Target, the large ribosomal subunit protein uL29 from Bacteroidota: MKNSEIQALSESEIIERIAAEQEKLTKLRFAHAISPIENPNRISETRKLIARLKTFLTAKQLAK

Starting binder, a nanobody: QVQLVESGGGLVQPGGSLRLSCAASGFTFSKYIMNWVRQPPGKGLEWVSGIEPDGSDAVYADSVEGRFTIIRDNDKKMVYLQMTSLKTEDTAVYYCAKDTVKVGGRTVEVLIHEGQGTQVTVSS

This is the structural model for those sequences.
Amino acid sequence: MKNSEIQALSESEIIERIAAEQEKLTKLRFAHAISPIENPNRISETRKLIARLKTFLTAKQLAK
Amino acid sequence: QVQLVESGGGLVQPGGSLRLSCAASGFTFSKYIMNWVRQPPGKGLEWVSGIEPDGSDAVYADSVEGRFTIIRDNDKKMVYLQMTSLKTEDTAVYYCAKDTVKVGGRTVEVLIHEGQGTQVTVSS
């Protein structure tokens, strides 16, 4: 997901996307425990996206 | 009250190295993901790196991966950012931020303004 796409989201859309990505991360971590070979890259990418979404959310909140 | 105090910034040449420090207080440090974020001159806030509460794993923005290393010391309540191979595009004010883990509420934030930040300037 590109930064321009995140910038286009409203604050409430970012909050919903963070929740969805957190749920995805929980499922990926569970799947990794069962079958580890392919999931580490997906886990890392999901963690990066969550961190980026939170950073844009904080920036929108500071802009008032 | 949460306090985050950043230090270690300075003026360096391209290709140089710096180590940033963040002293944390006012919360149970070892329970939270810690992050570095930065604000380049005249630009928006950009995520740099994050590290798990126990230090078991770290993630980096693509633009800094391979050059920056995030480290935490839970005993001293410190977060560090070891920067190497610095580029002019790394020029920014760097902030340490506490992450929040939430279930059932809307407040999800990366806290940025708890400290004043530390200026990193990479210039020939």

The site is largely helical and rich in positive charge. Target Arg47 forms salt bridges with binder Glu52 and Asp57, target Lys48 with binder Asp62 and Glu65, and target Lys54 with binder Asp99. Binder Trp47 lies across target Lys48, Ala51, Arg52 and Thr55.

Numbering runs sequentially along each chain, not by an antibody scheme. All structures and outcomes come from computation, not experiment. Each variant makes replacements in the current lead, initially the starting binder.

Problem: Binder Asp99 rests against target Lys54 and pairs with its charge. Where does the Asp99Asn variant stand relative to the current lead in predicted binding?

Solution: Behind it. The variant cannot be placed reliably, so its contacts are unknown. Asparagine is similar in size but neutral, which suggests that the charge matters.

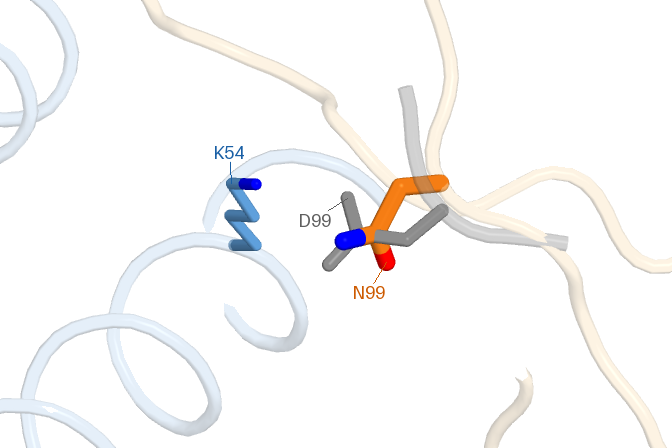
Asp99Asn is laid onto the earlier pose beside target Lys54, with the old side chain gray, the new one orange and the target blue. Only one of the repeated predictions is pictured each time, with dashes for its possible hydrogen bonds; the description keeps to bonds found in a majority of the models.

Problem: Binder Glu52 lies against target Arg47 in a salt bridge. Is Glu52Asp expected to strengthen the binder's hold?

Solution: No, predicted binding stays roughly where it was, and Glu52 is kept. The new pose is uncertain, but a shorter acid may serve about as well here.

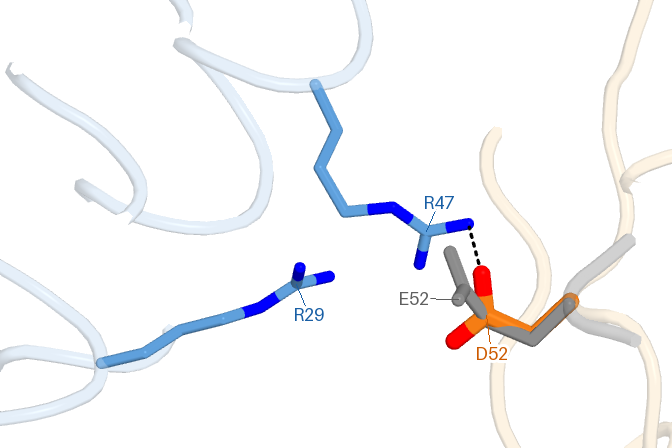
Glu52Asp is shown with target Arg29 and Arg47.

Problem: Binder Val59 touches target Arg47 and Lys48, while binder Lys102 has no consistent partner. What do Val59Ile and Lys102Tyr together do to predicted affinity?

Solution: They raise it, and this variant becomes the current lead. Ile59 keeps the same partners and Tyr102 reaches target Gln22, though binder Asp57 loses its packing against target Arg47. Isoleucine may better cover the hydrocarbon stems of the two basic residues, and tyrosine offers a broad ring, but this variant cannot separate their effects.

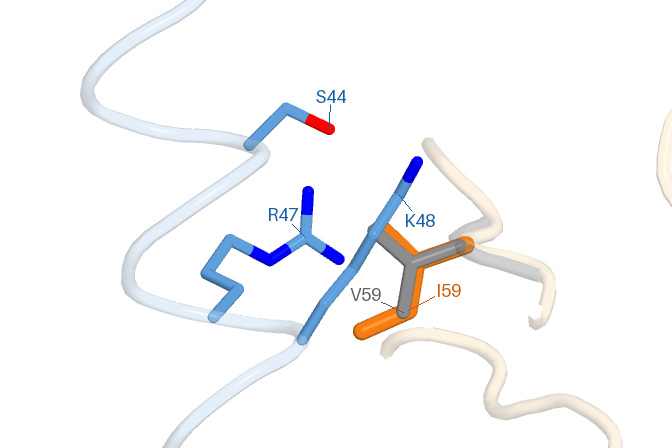
Val59Ile is shown with target Ser44, Arg47 and Lys48.

Problem: Binder Glu52 pairs with target Arg47. Binder Leu111 nestles against target Lys54 and Thr55 and makes a backbone hydrogen bond to Thr58. Is the variant with Glu52Ser and Leu111Glu predicted to bind more strongly than the current lead?

Solution: No, far more weakly, and no dependable pose emerges. Removing an acid from a salt bridge and putting charge at a hydrophobic contact could each be costly.

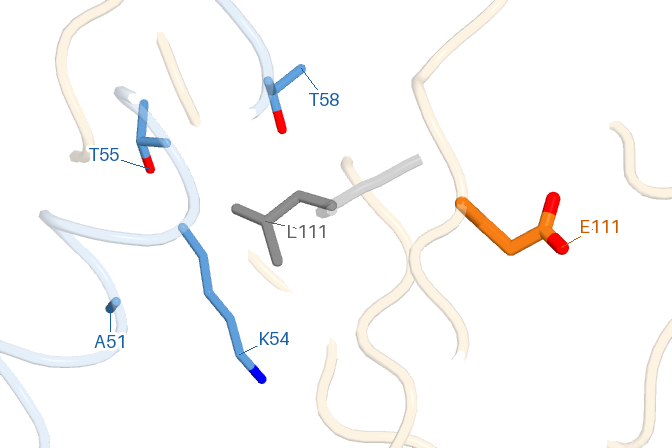
Leu111Glu is laid onto the earlier pose with target Ala51, Lys54, Thr55 and Thr58.

Problem: Binder Ile59 sits against target Arg47 and Lys48. Is modelled binding lower or higher after Ile59Trp?

Solution: Lower. Tryptophan touches the same residues, so the contacts alone do not explain the loss. Its large, rigid ring may fit their stems less well.

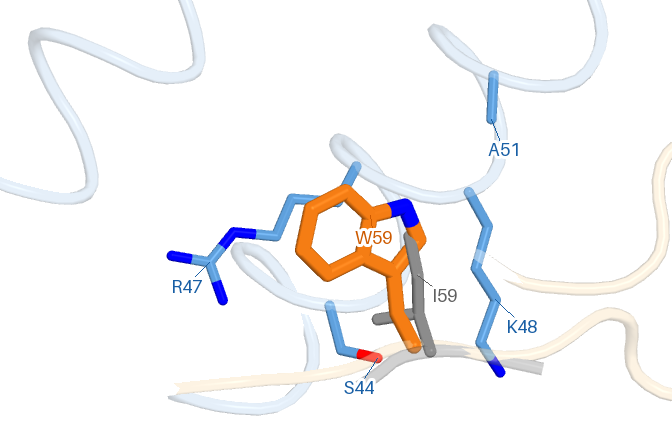
Ile59Trp is shown with target Ser44, Arg47, Lys48 and Ala51.

Problem: Binder Thr107 makes no lasting contact with the target. Where does Thr107Tyr stand against the current lead in predicted binding?

Solution: Level with it, so Thr107 stays. The tyrosine only grazes target Gln22, probably burying too little surface to matter.

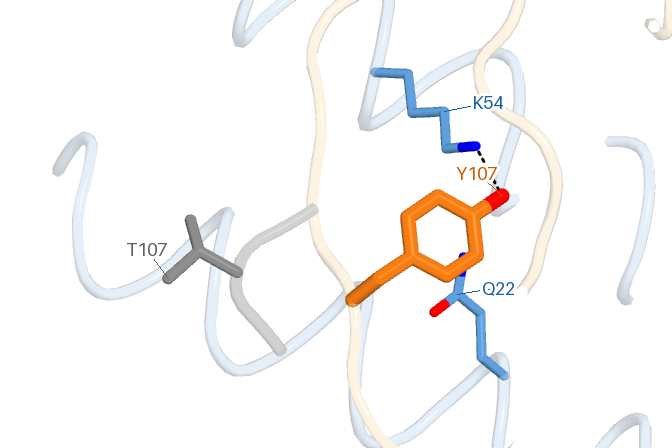
Thr107Tyr is shown with target Gln22 and Lys54, the old binder laid onto the new pose.

Problem: Binder Asp99 pairs with target Lys54, and binder Leu111 meets target Lys54, Thr55 and Thr58. Do Asp99Trp and Leu111His strengthen the modelled hold?

Solution: No, predicted binding gets weaker. The variant's placement is unclear, but losing both an acid and an aliphatic side chain around target Lys54 is a plausible cause.

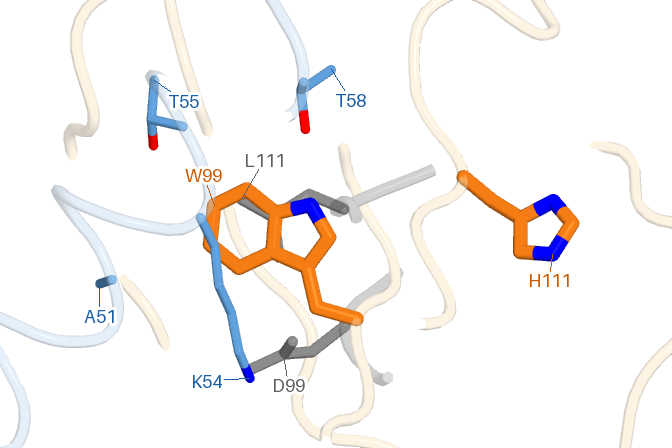
Asp99Trp and Leu111His are shown with target Ala51, Lys54, Thr55 and Thr58.

Problem: Neither Ala58 nor Arg106 of the binder consistently touches the target. What do Ala58Pro and Arg106Gly do to computed affinity?

Solution: They raise it, and both enter the current lead. Neither new residue engages the target, so the effect seems indirect. Binder Asp57 trades its salt bridge with target Arg47 for a backbone hydrogen bond, and binder Val108 gains contact with target Ala19. Proline may steady the backbone, or removing arginine may ease repulsion from the basic site.

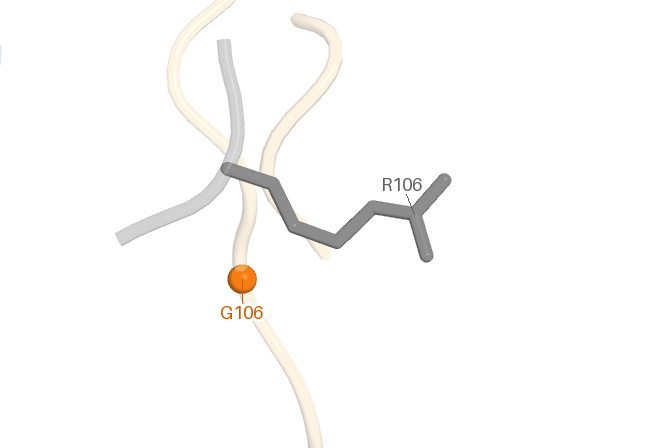
Arg106Gly is shown with the old binder laid onto the new pose and no target residue near enough to draw.

Problem: Binder Ile59 leans on target Arg47 and Lys48. Is the Ile59Asp variant predicted to be a stronger binder than the current lead?

Solution: No, a far weaker one, with no trustworthy pose. An acid looks attractive beside two positive residues, but this position probably needs nonpolar contact with their stems.

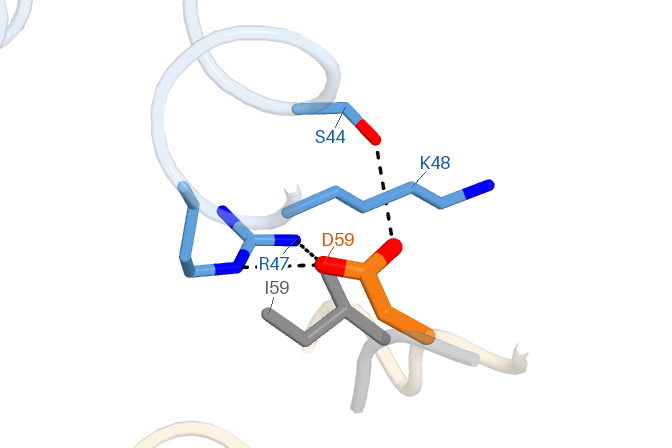
Ile59Asp is shown with target Ser44, Arg47 and Lys48.

Problem: Binder Ile59 contacts target Arg47 and Lys48, and binder Leu111 contacts target Lys54, Thr55 and Thr58. Is predicted binding lower or higher after Ile59Gln with Leu111His?

Solution: Much lower. Gln59 hydrogen-bonds to target Ser44 and touches Arg47 but leaves Lys48, while His111 has no stable partner. Binder Glu65 loses its salt bridge as binder Asp57 regains its own. The new polar contacts apparently cannot repay the lost packing.

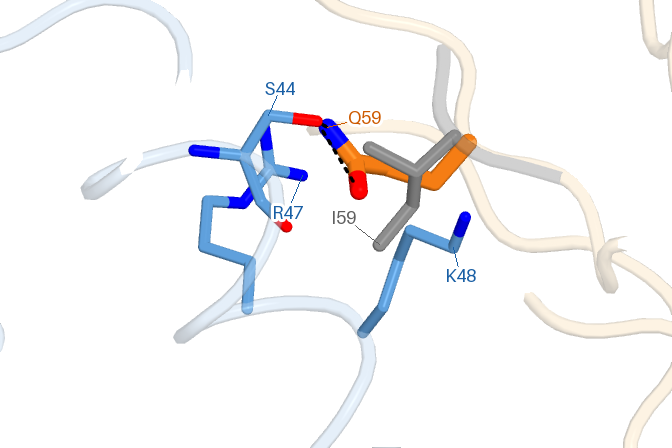
Ile59Gln is shown with target Ser44, Arg47 and Lys48.

Problem: Binder Asp99 bridges to target Lys54, and binder Leu111 lies along target Lys54 and Thr55. Where do Asp99Asn and Leu111Phe put predicted binding relative to the current lead?

Solution: Far behind. Asn99 makes a hydrogen bond to target Lys54 in place of the salt bridge. Phe111 keeps leucine's contacts and adds target Ala51, but binder Val37 loses target Thr55. The missing charge probably hurts again, and the ring may disturb nearby packing.

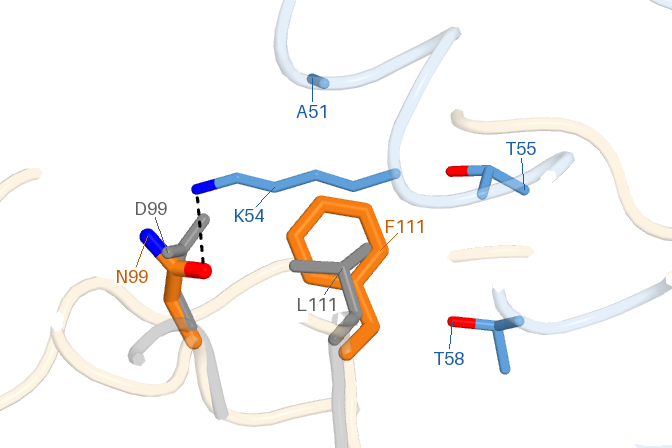
Leu111Phe and Asp99Asn are shown with target Ala51, Lys54, Thr55 and Thr58.

Problem: Target Lys54 pairs with binder Asp99 and is just brushed by binder Glu109. Are Asp99Trp and Glu109Tyr expected to tighten the hold?

Solution: No, predicted binding gets much weaker. Trp99 lies against target Lys54 and Thr55 and hydrogen-bonds to Thr58, while Tyr109 finds no regular partner. The pose shifts, separating binder Val37 from target Thr55 and binder Val108 from target Ile18. Bulk seems a poor substitute for the salt bridge.

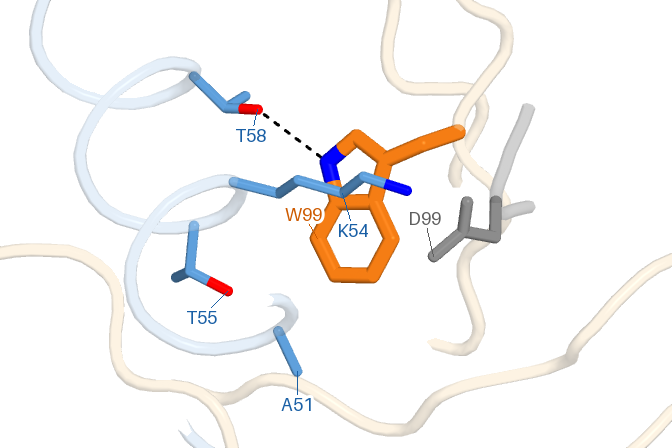
Asp99Trp is shown with target Ala51, Lys54, Thr55 and Thr58.

Problem: Binder Asp57 has a backbone hydrogen bond to target Arg47, and binder Ile59 covers target Arg47 and Lys48. What do Asp57Ile and Ile59Tyr do to predicted affinity?

Solution: They reduce it sharply. Tyr59 touches target Ser44, Arg47 and Lys48 and hydrogen-bonds to Arg47, but Ile57 disengages. Binder Glu52 loses its packing against target Arg47, and binder Glu65 its salt bridge to target Lys48. Either replacement may unsettle the surrounding acids.

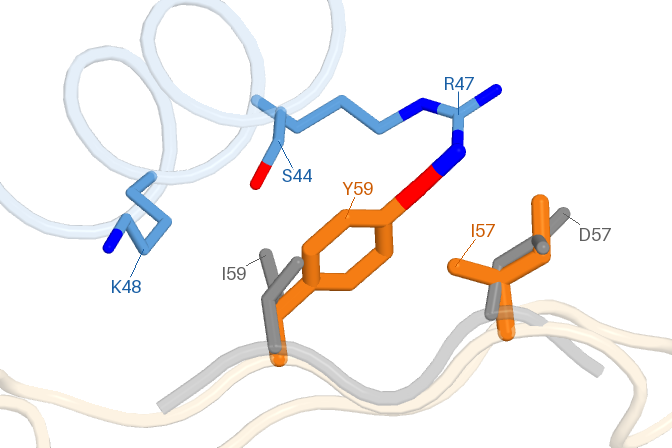
Ile59Tyr and Asp57Ile are shown with target Ser44, Arg47 and Lys48.

Problem: Binder Ile59 spans target Arg47 and Lys48. Is computed binding lower or higher after Ile59Asn?

Solution: Far lower. Asn59 retains only target Lys48. Binder Asp57 regains its salt bridge and binder Tyr60 adds a backbone hydrogen bond to target Lys48, yet these apparently cannot offset the loss of hydrophobic cover.

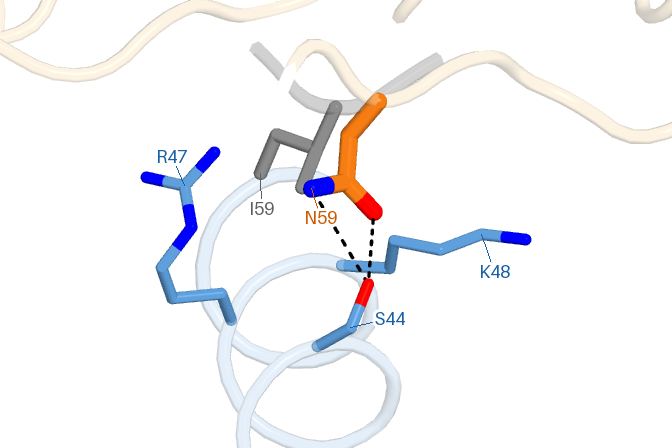
Ile59Asn is shown with target Ser44, Arg47 and Lys48.

Problem: Binder Ile59 rests on target Arg47 and Lys48, and binder Leu111 on target Lys54 and Thr55. Is the variant with Ile59Val and Leu111Pro predicted to be a stronger binder than the current lead?

Solution: No, weaker. Val59 keeps both partners and adds target Ser44. Pro111 keeps target Lys54 and the backbone hydrogen bond to Thr58 but loses Thr55. Either smaller side chain may fill its space less completely.

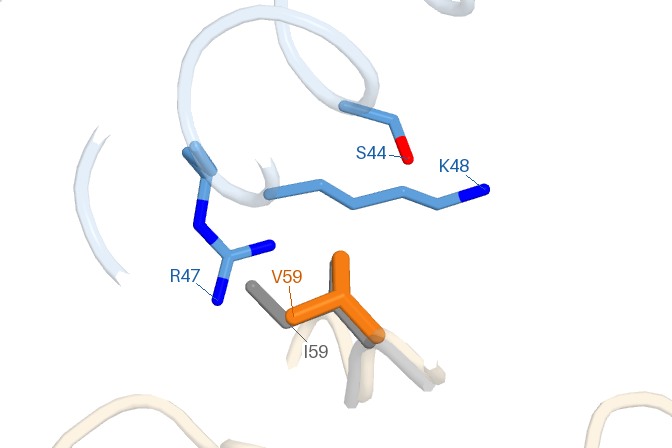
Ile59Val is shown with target Ser44, Arg47 and Lys48.

Problem: Binder Glu109 makes glancing contact with target Lys54. Where does the Glu109Gly variant stand relative to the current lead in predicted binding?

Solution: Ahead, and it takes over as the current lead. Gly109 only skims target Ile18, Lys54 and Leu57, which explains little. Removing a charged side chain that has no salt bridge to the target may let the loop settle nearer this partly hydrophobic surface.

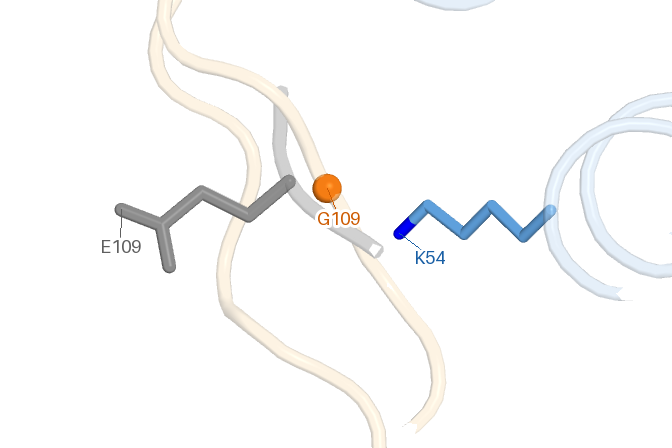
Glu109Gly is shown with target Lys54.

Problem: Binder Ile59 still meets target Arg47 and Lys48. Does Ile59Val alone strengthen the modelled hold?

Solution: No, predicted binding gets weaker, although Val59 touches target Ser44 as well as both earlier partners. This variant isolates isoleucine's extra carbon, which probably gives a snugger fit.

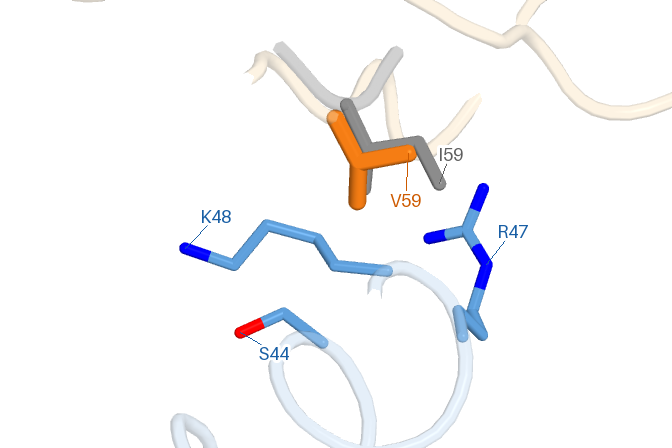
Ile59Val is shown beside target Ser44, Arg47 and Lys48.

Problem: Binder Pro58 has no regular target partner, and binder Tyr102 now lightly brushes target Ile15 and Ala19. What do Pro58Ala and Tyr102Lys do to predicted affinity?

Solution: They reduce it. Neither restored residue holds a target contact, and binder Asp57 returns from a backbone hydrogen bond to a salt bridge with target Arg47. This hints that proline shapes the neighbouring backbone, though the loss could also come from position 102.

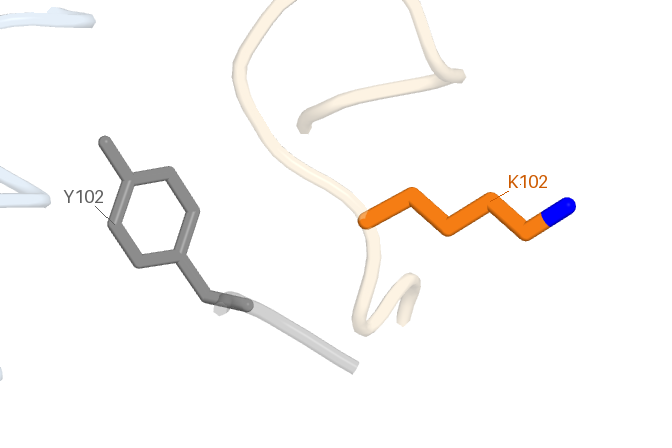
Tyr102Lys is shown with the old binder laid onto the new pose and no target residue near enough to draw.

Problem: Binder Ile59 lies on target Arg47 and Lys48, while binder Tyr102 grazes target Ile15 and Ala19. Is the variant with Ile59Val and Tyr102Lys expected to bind more strongly than the current lead?

Solution: No, far more weakly. Val59 touches only target Lys48, and Lys102 has no lasting partner. The drop exceeds that of Ile59Val alone, suggesting that tyrosine contributes despite its light contacts, or that lysine's charge is unwelcome.

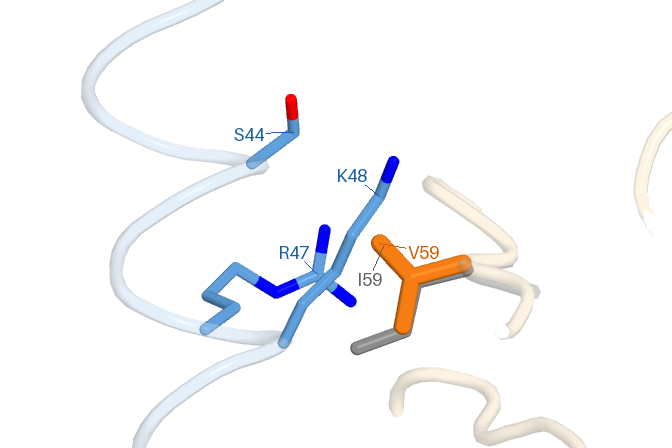
Ile59Val is shown near target Ser44, Arg47 and Lys48.

The best design overall carries Ala58Pro, Val59Ile, Lys102Tyr, Arg106Gly and Glu109Gly. It is predicted to bind far better than the starting binder, with moderate confidence in the modelled interface.

Final binder: QVQLVESGGGLVQPGGSLRLSCAASGFTFSKYIMNWVRQPPGKGLEWVSGIEPDGSDPIYADSVEGRFTIIRDNDKKMVYLQMTSLKTEDTAVYYCAKDTVYVGGGTVGVLIHEGQGTQVTVSS

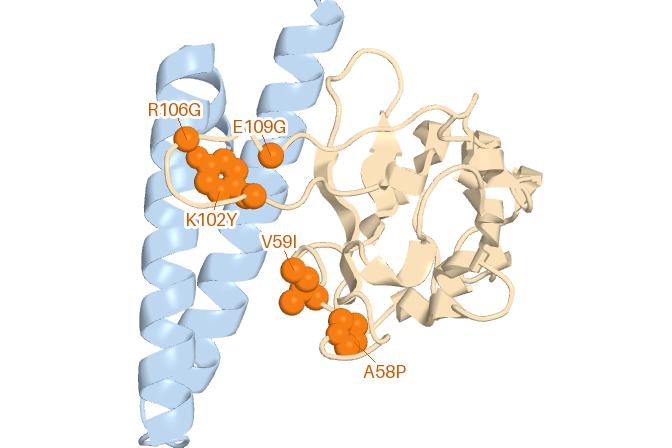
The final complex is shown with the target pale blue, the binder pale orange and side chains that differ from the start as orange spheres.

The predictions favor a binder that meets the target's Arg47, Lys48 and Lys54 with acids for their charges and nonpolar side chains for their stems. The clearest preferences are isoleucine at binder position 59 and a negative charge at 99. Binder Glu52, Asp62 and Glu65 supply the other salt bridges, with aspartate tolerated at 52. Binder Trp47 and Leu111 provide packing, although Trp47 is never varied and Leu111 is replaced only alongside other residues, always with a predicted loss.

Around this core, the predictions favor glycine at binder position 109, tyrosine over lysine at 102, and Pro58 with Gly106 as a pair. They argue against polar, aromatic or smaller side chains at 59, against neutralizing Asp99, and against giving up close hydrophobic packing for extra hydrogen bonds.